A binder for this patch has to satisfy several kinds of chemistry at once. Two arginines, Arg72 and Arg75, put positive charge on a helix, while Glu63, Glu67 and Glu145 put negative charge close by. Between them lie broad aromatic surfaces (Tyr65, Trp136, Trp147 and Trp162), greasy spots such as Pro134 and Leu154, and loops whose backbone is open to hydrogen bonding. A side chain that suits one of these neighbors can be wrong for the next one along.

The target is a bacterial molybdopterin synthase, an enzyme that helps build the molybdenum cofactor. All the structures here are computed models, and every gain or loss in binding is a prediction, not a measurement.

Target sequence: MTAMSSVAPVESDTWLGLTEEPLPVEEALRWAGRPDCGAVVLFSGNARDHAEGRTDVTGLVYEAYEEQAEPRLLRVADEARRRWPAVARLALLHRVGSVPIGEAAVVIVASSAHRGEAFSAGRFCIDAVKATVPIWKLETWDGGEHWGTDAQHLVDLDDLEWPPESTGSGSDDVSGGQA

The binder is a 69-residue helical miniprotein, and two of its helices do most of the work. On helix 2, Glu27 forms a salt bridge with the target's Arg75, and Asn31 and Asn35 hydrogen-bond to target loops. On helix 3, Lys50 pairs with the target's Glu63, Phe53 and Phe57 lie against its aromatic and proline surface, and Asp61 hydrogen-bonds to its Gln68.

Starting binder sequence: MTKEEKELVKKIVKEMIEYVKENNIPEDGWNAVFNEFLEQLEGVDAEVVKEIFYQYFKELDEMIKEEKQ

Backbone model:
Amino acid sequence: MTAMSSVAPVESDTWLGLTEEPLPVEEALRWAGRPDCGAVVLFSGNARDHAEGRTDVTGLVYEAYEEQAEPRLLRVADEARRRWPAVARLALLHRVGSVPIGEAAVVIVASSAHRGEAFSAGRFCIDAVKATVPIWKLETWDGGEHWGTDAQHLVDLDDLEWPPESTGSGSDDVSGGQA
Amino acid sequence: MTKEEKELVKKIVKEMIEYVKENNIPEDGWNAVFNEFLEQLEGVDAEVVKEIFYQYFKELDEMIKEEKQ
């Protein structure tokens, strides 16, 4: 299995990464910048020492079904570009294995000429990764463990508007948000 | 894994797959289905739960490949 790169691509505007290495947060932010982009949005999902009803989380281990993780990350990026064609660069990076408290488990970066597209694409990408990419986590504390995903309850899936089953019926909408 | 644990894996994976099929759960709901079943697995060894996750997604992956052929 080819490890997904933790090094920014030279010839692509899409950076997908699934790696055991610390995520290159500063490099991703810098990589996303271009002279024609006035906006860069970064989301970092960091390992916390708190979880639902637990305050002593001591560690996180992420696991992925690797055969489908990369294709689904690519699908997320492709859908973001379809919805917001003005997006310039996208990075979707997820760490696997042990993630120390305070370190990034997932990083999403989106750049564009103006902030509207960057925020919209960034938000969509993190929501879609959490909902659709087969990655789960083990949270540990003194005396216990809990496995789960970051996915929403099933009744909330409509908030993602995914997959786009509606064929071709886009209404024209104003695309003129200013940065 | 023990024989008991292997039977649990088969049982839970079968139930999850049946749930996905019976309710026409789309791909973006597959993680949430896993989370719904995790509450039934309180106290189960982490390696067993990991195996359930792998087998569940492996079977879903096979379903997708068959639909594309």

The first variant makes one change on helix 3, F57W. Its predicted affinity rises by a large margin. Phe57 touches the target's Tyr65 and Pro134; Trp57 keeps both and also reaches Gln68 and Arg72. The likely reason is size, since a larger aromatic ring can cover more of this surface. The modelled pose also shifts, and the binder's Asp28 gains a salt bridge with Arg75. Trp57 joins the template.

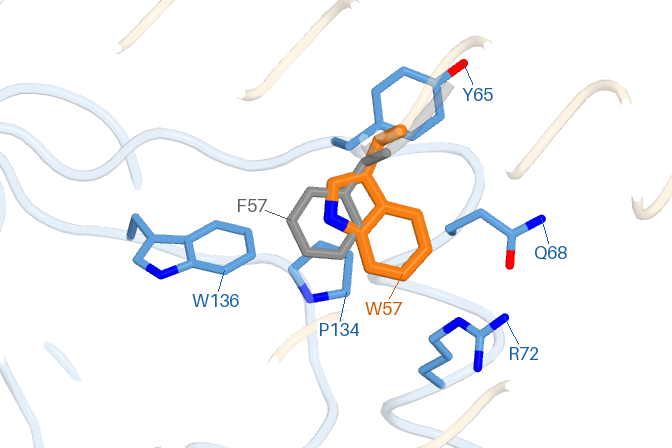
F57W, with the old Phe57 in gray, the new Trp57 in orange, and the target's Tyr65, Gln68, Arg72, Pro134 and Trp136 in blue. In every panel, a dashed line is a polar contact in that particular model; the text follows the consensus of the predictions, so the two can differ.

F34M swaps an aromatic side chain on helix 2 for a flexible, greasy one. Predicted affinity is essentially unchanged, so the template keeps Phe34. Both side chains rest on the target's Trp136, which probably accounts for the tie: either one offers it a nonpolar partner. A few contacts made by the binder's Ala46 and Phe53 disappear as the pose moves, at no clear predicted cost.

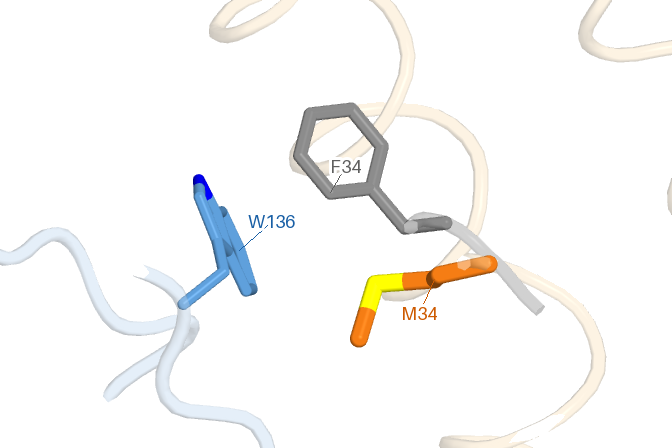
F34M, showing the old and new side chains beside the target's Trp136.

The next variant combines D28P and A32S on helix 2 with D61L on helix 3. It is far less likely to bind, by the model, which finds no pose it can trust. In the template, Asp28 forms salt bridges with the target's Arg72 and Arg75 and hydrogen-bonds to Trp162, Ala32 sits against His153 and Leu154, and Asp61 hydrogen-bonds to Tyr65 and Gln68. Proline and leucine can't replace the charge of either aspartate, which may be part of the problem, but the three changes can't be separated. The template stands.

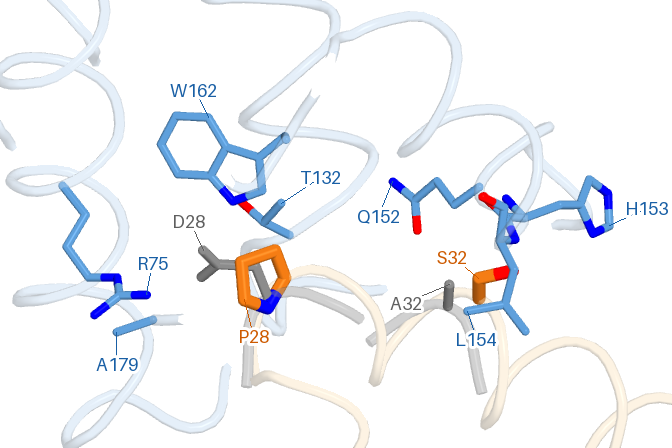
D28P and A32S laid onto the template's pose, with the target's Arg75, Thr132, Gln152, His153, Leu154, Trp162 and Ala179.

N35S trims one polar side chain on helix 2 to a smaller one. The calculation disfavors it, plainly though not drastically, and Asn35 stays. Asn35 hydrogen-bonds to the backbone of the target's Gln152 and lies against that residue. Ser35 loses both interactions and only grazes Trp136, Thr149 and Ala151. Serine is also polar, so its shorter reach is the probable weakness.

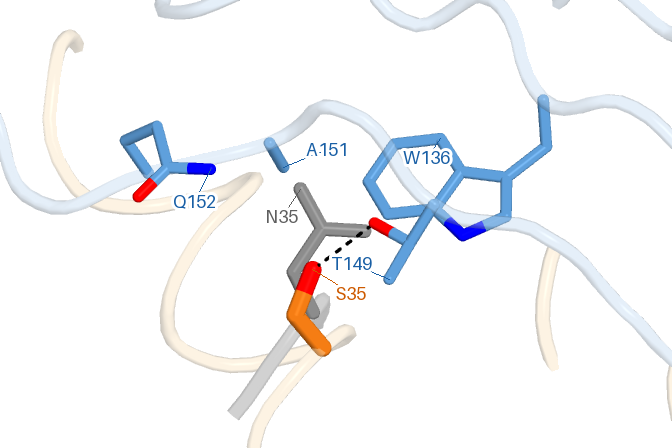
N35S, with the target's Trp136, Thr149, Ala151 and Gln152.

Three changes on helix 2 come together in E27R, D28E and N35F. Predicted affinity falls steeply, with no dependable pose, and none of the three is kept. Glu27 and Asp28 both form salt bridges with the target's Arg72 and Arg75, and Asn35 holds the backbone of Gln152. E27R would bring positive charge toward two arginines, so repulsion is a reasonable suspect. How much D28E or N35F adds to the damage is unknown.

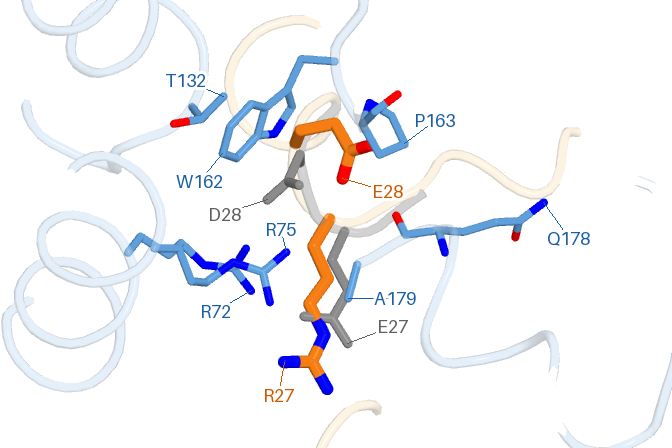
E27R and D28E laid onto the template's pose, with the target's Arg72, Arg75, Thr132, Trp162, Pro163, Gln178 and Ala179.

Another triple pairs F34Y on helix 2 with A46S and D61L on helix 3. It is expected to reduce affinity severely, again without a reliable pose, so the template is unchanged. Phe34 rests on the target's Trp136, Ala46 on Leu138 and Glu145, and Asp61 hydrogen-bonds to Tyr65 and Gln68. Leucine can't make those hydrogen bonds, although Asp61 also sits near the like-charged Glu67, so its removal isn't purely a loss. The contacts don't show which change matters most.

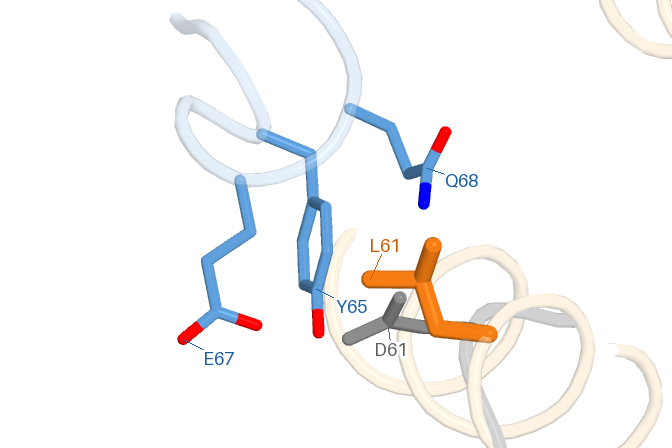
D61L laid onto the template's pose, with the target's Tyr65, Glu67 and Gln68.

E27K, D28N and F34Q all fall on helix 2. This variant is less likely to bind, by the model, and the template carries on without it. Here a pose does survive. Lys27 now sits near the target's Arg75, like charge facing like charge, where Glu27 had formed salt bridges. Asn28 gives up its predecessor's salt bridges and touches Thr132 instead, while Gln34 leaves Trp136 for Thr149. The lost charge pairing is the likeliest explanation, though the variant doesn't isolate it.

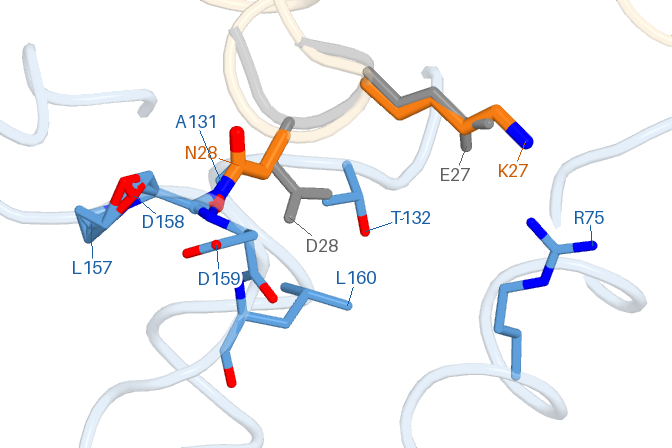
E27K and D28N, with the old binder laid onto the new pose, beside the target's Arg75, Ala131, Thr132, Leu157, Asp158, Asp159 and Leu160.

The following variant carries E27D, D28W and E36N, all on helix 2. The calculation disfavors it heavily and gives no trustworthy pose, so all three residues revert. E27D keeps the negative charge that the target's arginines favor. D28W, by contrast, replaces a charged partner of Arg72 and Arg75 with a bulky neutral ring, and E36N alters a residue resting on His153. The tryptophan looks the most disruptive by size and charge, but that is an inference from a mixed set.

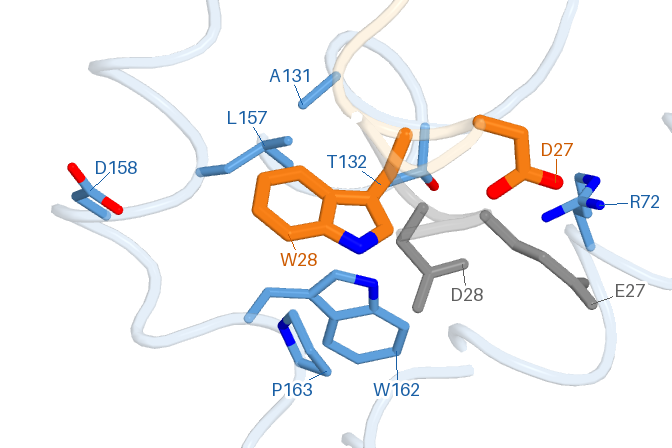
E27D and D28W laid onto the template's pose, with the target's Arg72, Ala131, Thr132, Leu157, Asp158, Trp162 and Pro163.

F34E returns to position 34 by itself, this time with a negative charge. Predicted affinity holds level, and the template keeps Phe34. Glu34 still lies against the target's Trp136 and adds a hydrogen bond to it, which may offset the loss of a greasy ring. Elsewhere the shifted pose gives and takes: the binder's Asp28 hydrogen-bonds to the backbone of Leu157 but comes near the like-charged Asp156, and Leu38 no longer meets Trp147.

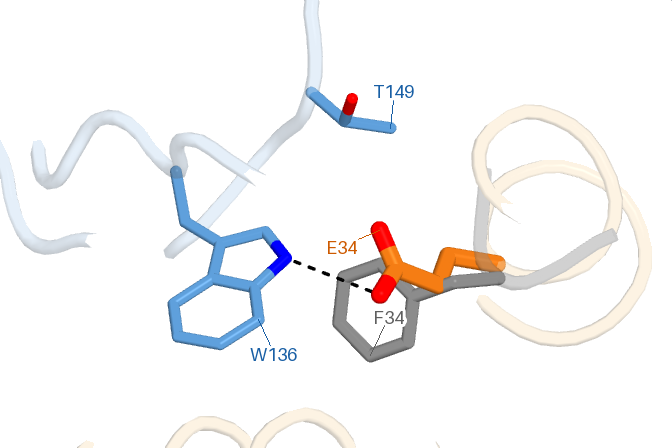
F34E, with the target's Trp136 and Thr149.

E27D appears again, now with K50R and F53M on helix 3. Predicted affinity rises clearly, and all three changes enter the template. Asp27 keeps the salt bridges to the target's Arg72 and Arg75, and its backbone adds a hydrogen bond to Arg72. Arg50 preserves the salt bridge with Glu63. Met53 touches only Trp136, whereas Phe53 also reached Glu63, Ala64 and Pro134. Keeping the charges in place fits the result, but the contact list shrinks overall and doesn't fully explain the gain.

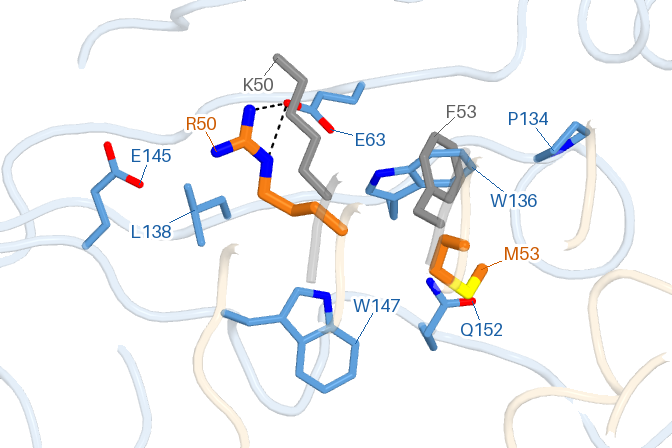
K50R and F53M, with the target's Glu63, Pro134, Trp136, Leu138, Glu145, Trp147 and Gln152.

D27V, N31F and A32D rework helix 2. The variant is predicted to bind far worse, with no pose to rely on, and the template is untouched. Valine can't form Asp27's salt bridges with the target's arginines. Phe31 replaces an asparagine that hydrogen-bonds to the backbone of Val133 and lies on Thr132, and Asp32 puts a charge where Ala32 lightly meets Ala131, Leu154 and Val155. Losing the charge at 27 is a plausible cause, but not a proven one.

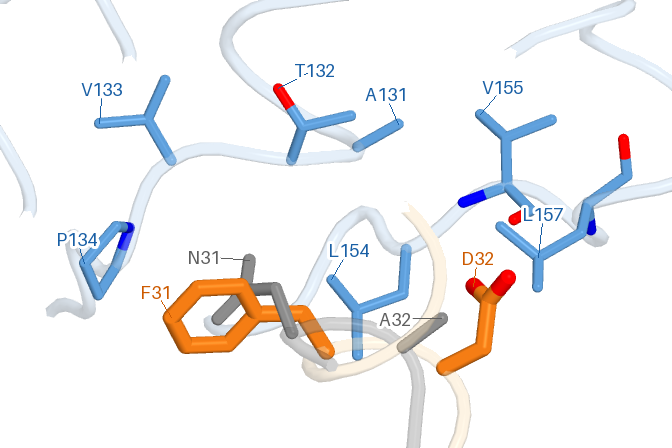
N31F and A32D laid onto the template's pose, with the target's Ala131, Thr132, Val133, Pro134, Leu154, Val155 and Leu157.

D27P tests position 27 alone. It is far less likely to bind, by the model, and Asp27 remains. Pro27 only brushes the target's Arg72, and both salt bridges and the backbone hydrogen bond are gone. New contacts to Leu154 from the binder's Tyr19 and Glu36 don't make up for this. With no other change to blame, the missing negative charge is a strong candidate, although proline can also disturb a helix.

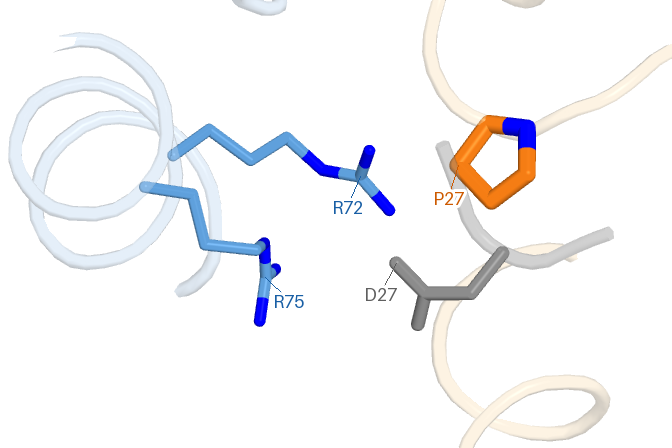
D27P, with the target's Arg72 and Arg75.

W57F puts phenylalanine back at position 57 in the updated template. The calculation disfavors it by a large margin, and Trp57 stays. Phe57 still meets the target's Tyr65 and Pro134, and now Trp136, but it gives up Gln68 and Arg72. The smaller ring presumably covers too little. The binder's Asn31 and Asn35 pick up backbone hydrogen bonds to Ala131 and Thr149, yet Asp28 loses its salt bridge with Arg75.

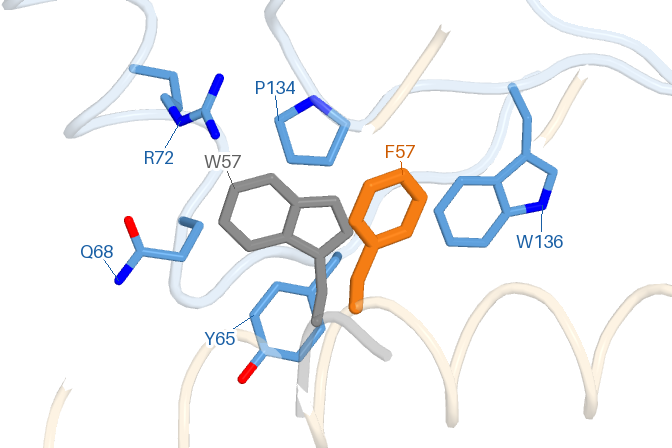
W57F, with the target's Tyr65, Gln68, Arg72, Pro134 and Trp136.

Three changes on helix 3, A46F, W57A and D61L, make up the next variant. Predicted affinity drops sharply, the pose can't be trusted, and the template holds. Alanine is far too small to span the target's Tyr65, Gln68, Arg72 and Pro134 as Trp57 does, which probably hurts. A46F puts a large ring where a small residue lies on Trp147, and D61L removes hydrogen bonds to Tyr65 and Gln68; their shares can't be told apart.

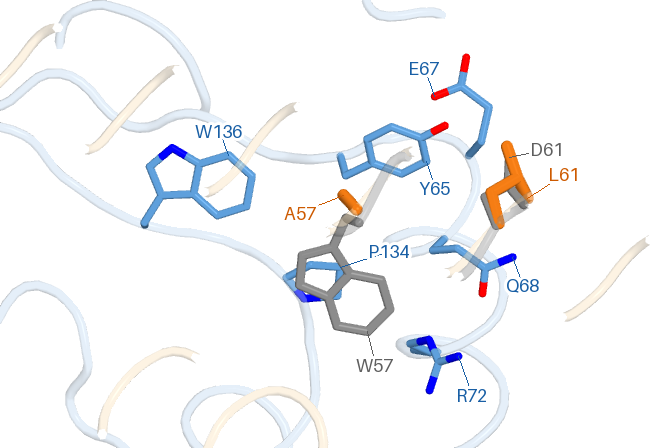
W57A and D61L laid onto the template's pose, with the target's Tyr65, Glu67, Gln68, Arg72, Pro134 and Trp136.

D28I and A32M on helix 2 join D61N on helix 3. The combination is expected to reduce affinity greatly, no reliable pose emerges, and nothing is carried forward. Isoleucine can neither pair with the target's Arg75 nor hydrogen-bond to Trp162, as Asp28 does. Met32 is much larger than the alanine it replaces, and Asn61 is polar but uncharged. Any of these could contribute, and the contacts don't single one out.

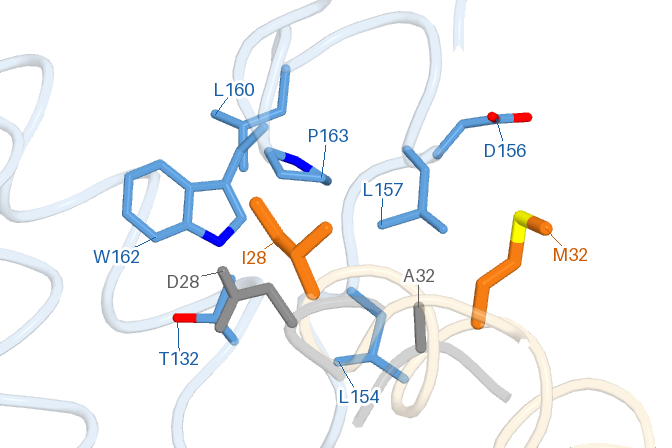
D28I and A32M laid onto the template's pose, with the target's Thr132, Leu154, Asp156, Leu157, Leu160, Trp162 and Pro163.

D28T and N31L on helix 2 are combined with A46S on helix 3. The calculation favors this variant clearly, and it becomes the template. Thr28 abandons the salt bridge with the target's Arg75 and the contacts with Trp162, and meets Thr132 instead. Leu31 gives up a hydrogen bond to the backbone of Val133 but lies on Thr132 and Ala151. Ser46 hydrogen-bonds to Glu145, and its backbone does so to Trp147. Those new polar contacts may help repay the lost ones, but the credit can't be divided among the three changes.

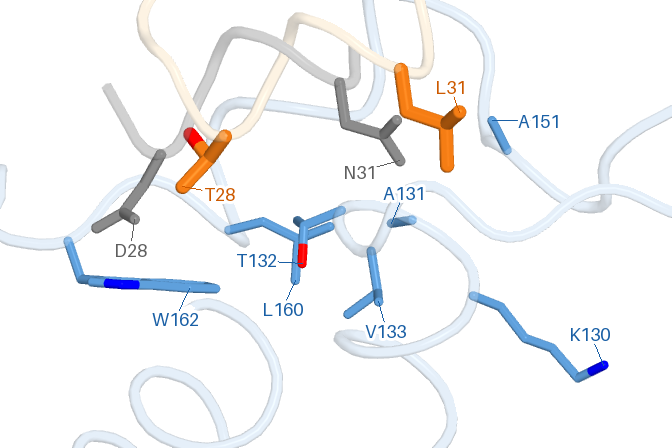
D28T and N31L, with the target's Lys130, Ala131, Thr132, Val133, Ala151, Leu160 and Trp162.

E36Q on helix 2 is tried with V49E and R50G on helix 3. Predicted affinity collapses, with no pose worth trusting, and the template is kept. Arg50 forms a salt bridge with the target's Glu63 and lies on Trp147; glycine has no side chain to do either. V49E sets a charge beside Trp147, and E36Q neutralizes a residue resting on Leu154. The loss of Arg50 is the easiest to rationalize, but it isn't isolated.

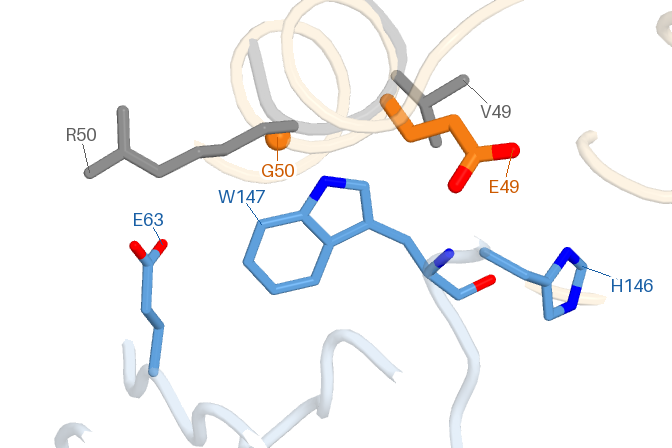
V49E and R50G laid onto the template's pose, with the target's Glu63, His146 and Trp147.

The overall best design is therefore the one carrying F57W, E27D, K50R, F53M, D28T, N31L and A46S. Its predicted affinity is far above that of the starting binder, and its modelled interface is confident.

Final binder sequence: MTKEEKELVKKIVKEMIEYVKENNIPDTGWLAVFNEFLEQLEGVDSEVVREIMYQYWKELDEMIKEEKQ

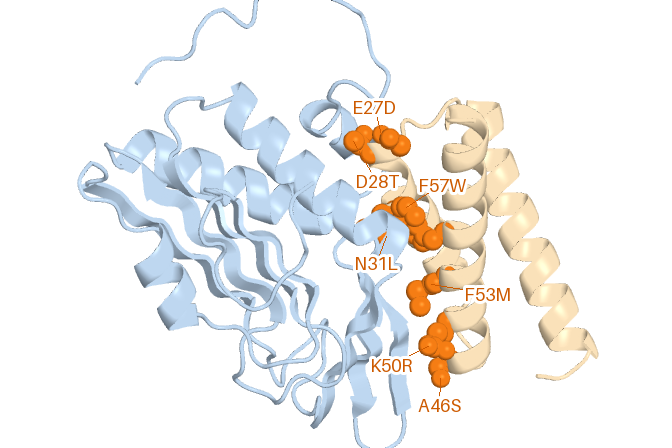
The whole final complex, with the target in pale blue, the binder in pale orange, and the side chains that differ from the start as orange spheres.

What does this target want from a binder? The predictions most firmly favor a broad aromatic at position 57: tryptophan beats phenylalanine in both direct comparisons, spanning the target's Tyr65, Gln68, Arg72 and Pro134. Position 27 calls for a negative charge facing Arg72 and Arg75. Proline there fails on its own, and the variants with positive or greasy replacements also do poorly. Position 35 favors asparagine over the shorter serine.

Other lessons are softer because the changes came in groups. A positive side chain at 50 suits Glu63, and arginine does well there in company. Met53, Thr28, Leu31 and Ser46 all belong to successful combinations, yet serine at 46 also appears in a failed one, so its value may depend on its partners. Asp28's salt bridge looks useful but proves replaceable. Position 34 is forgiving: phenylalanine, methionine and glutamate score alike against Trp136 when changed alone.

The predictions advise against positive charge near the two arginines and against shrinking the aromatic at 57. They also urge caution in altering Ala32 or Asp61, since every variant that does so fares much worse, though neither position is ever tested alone.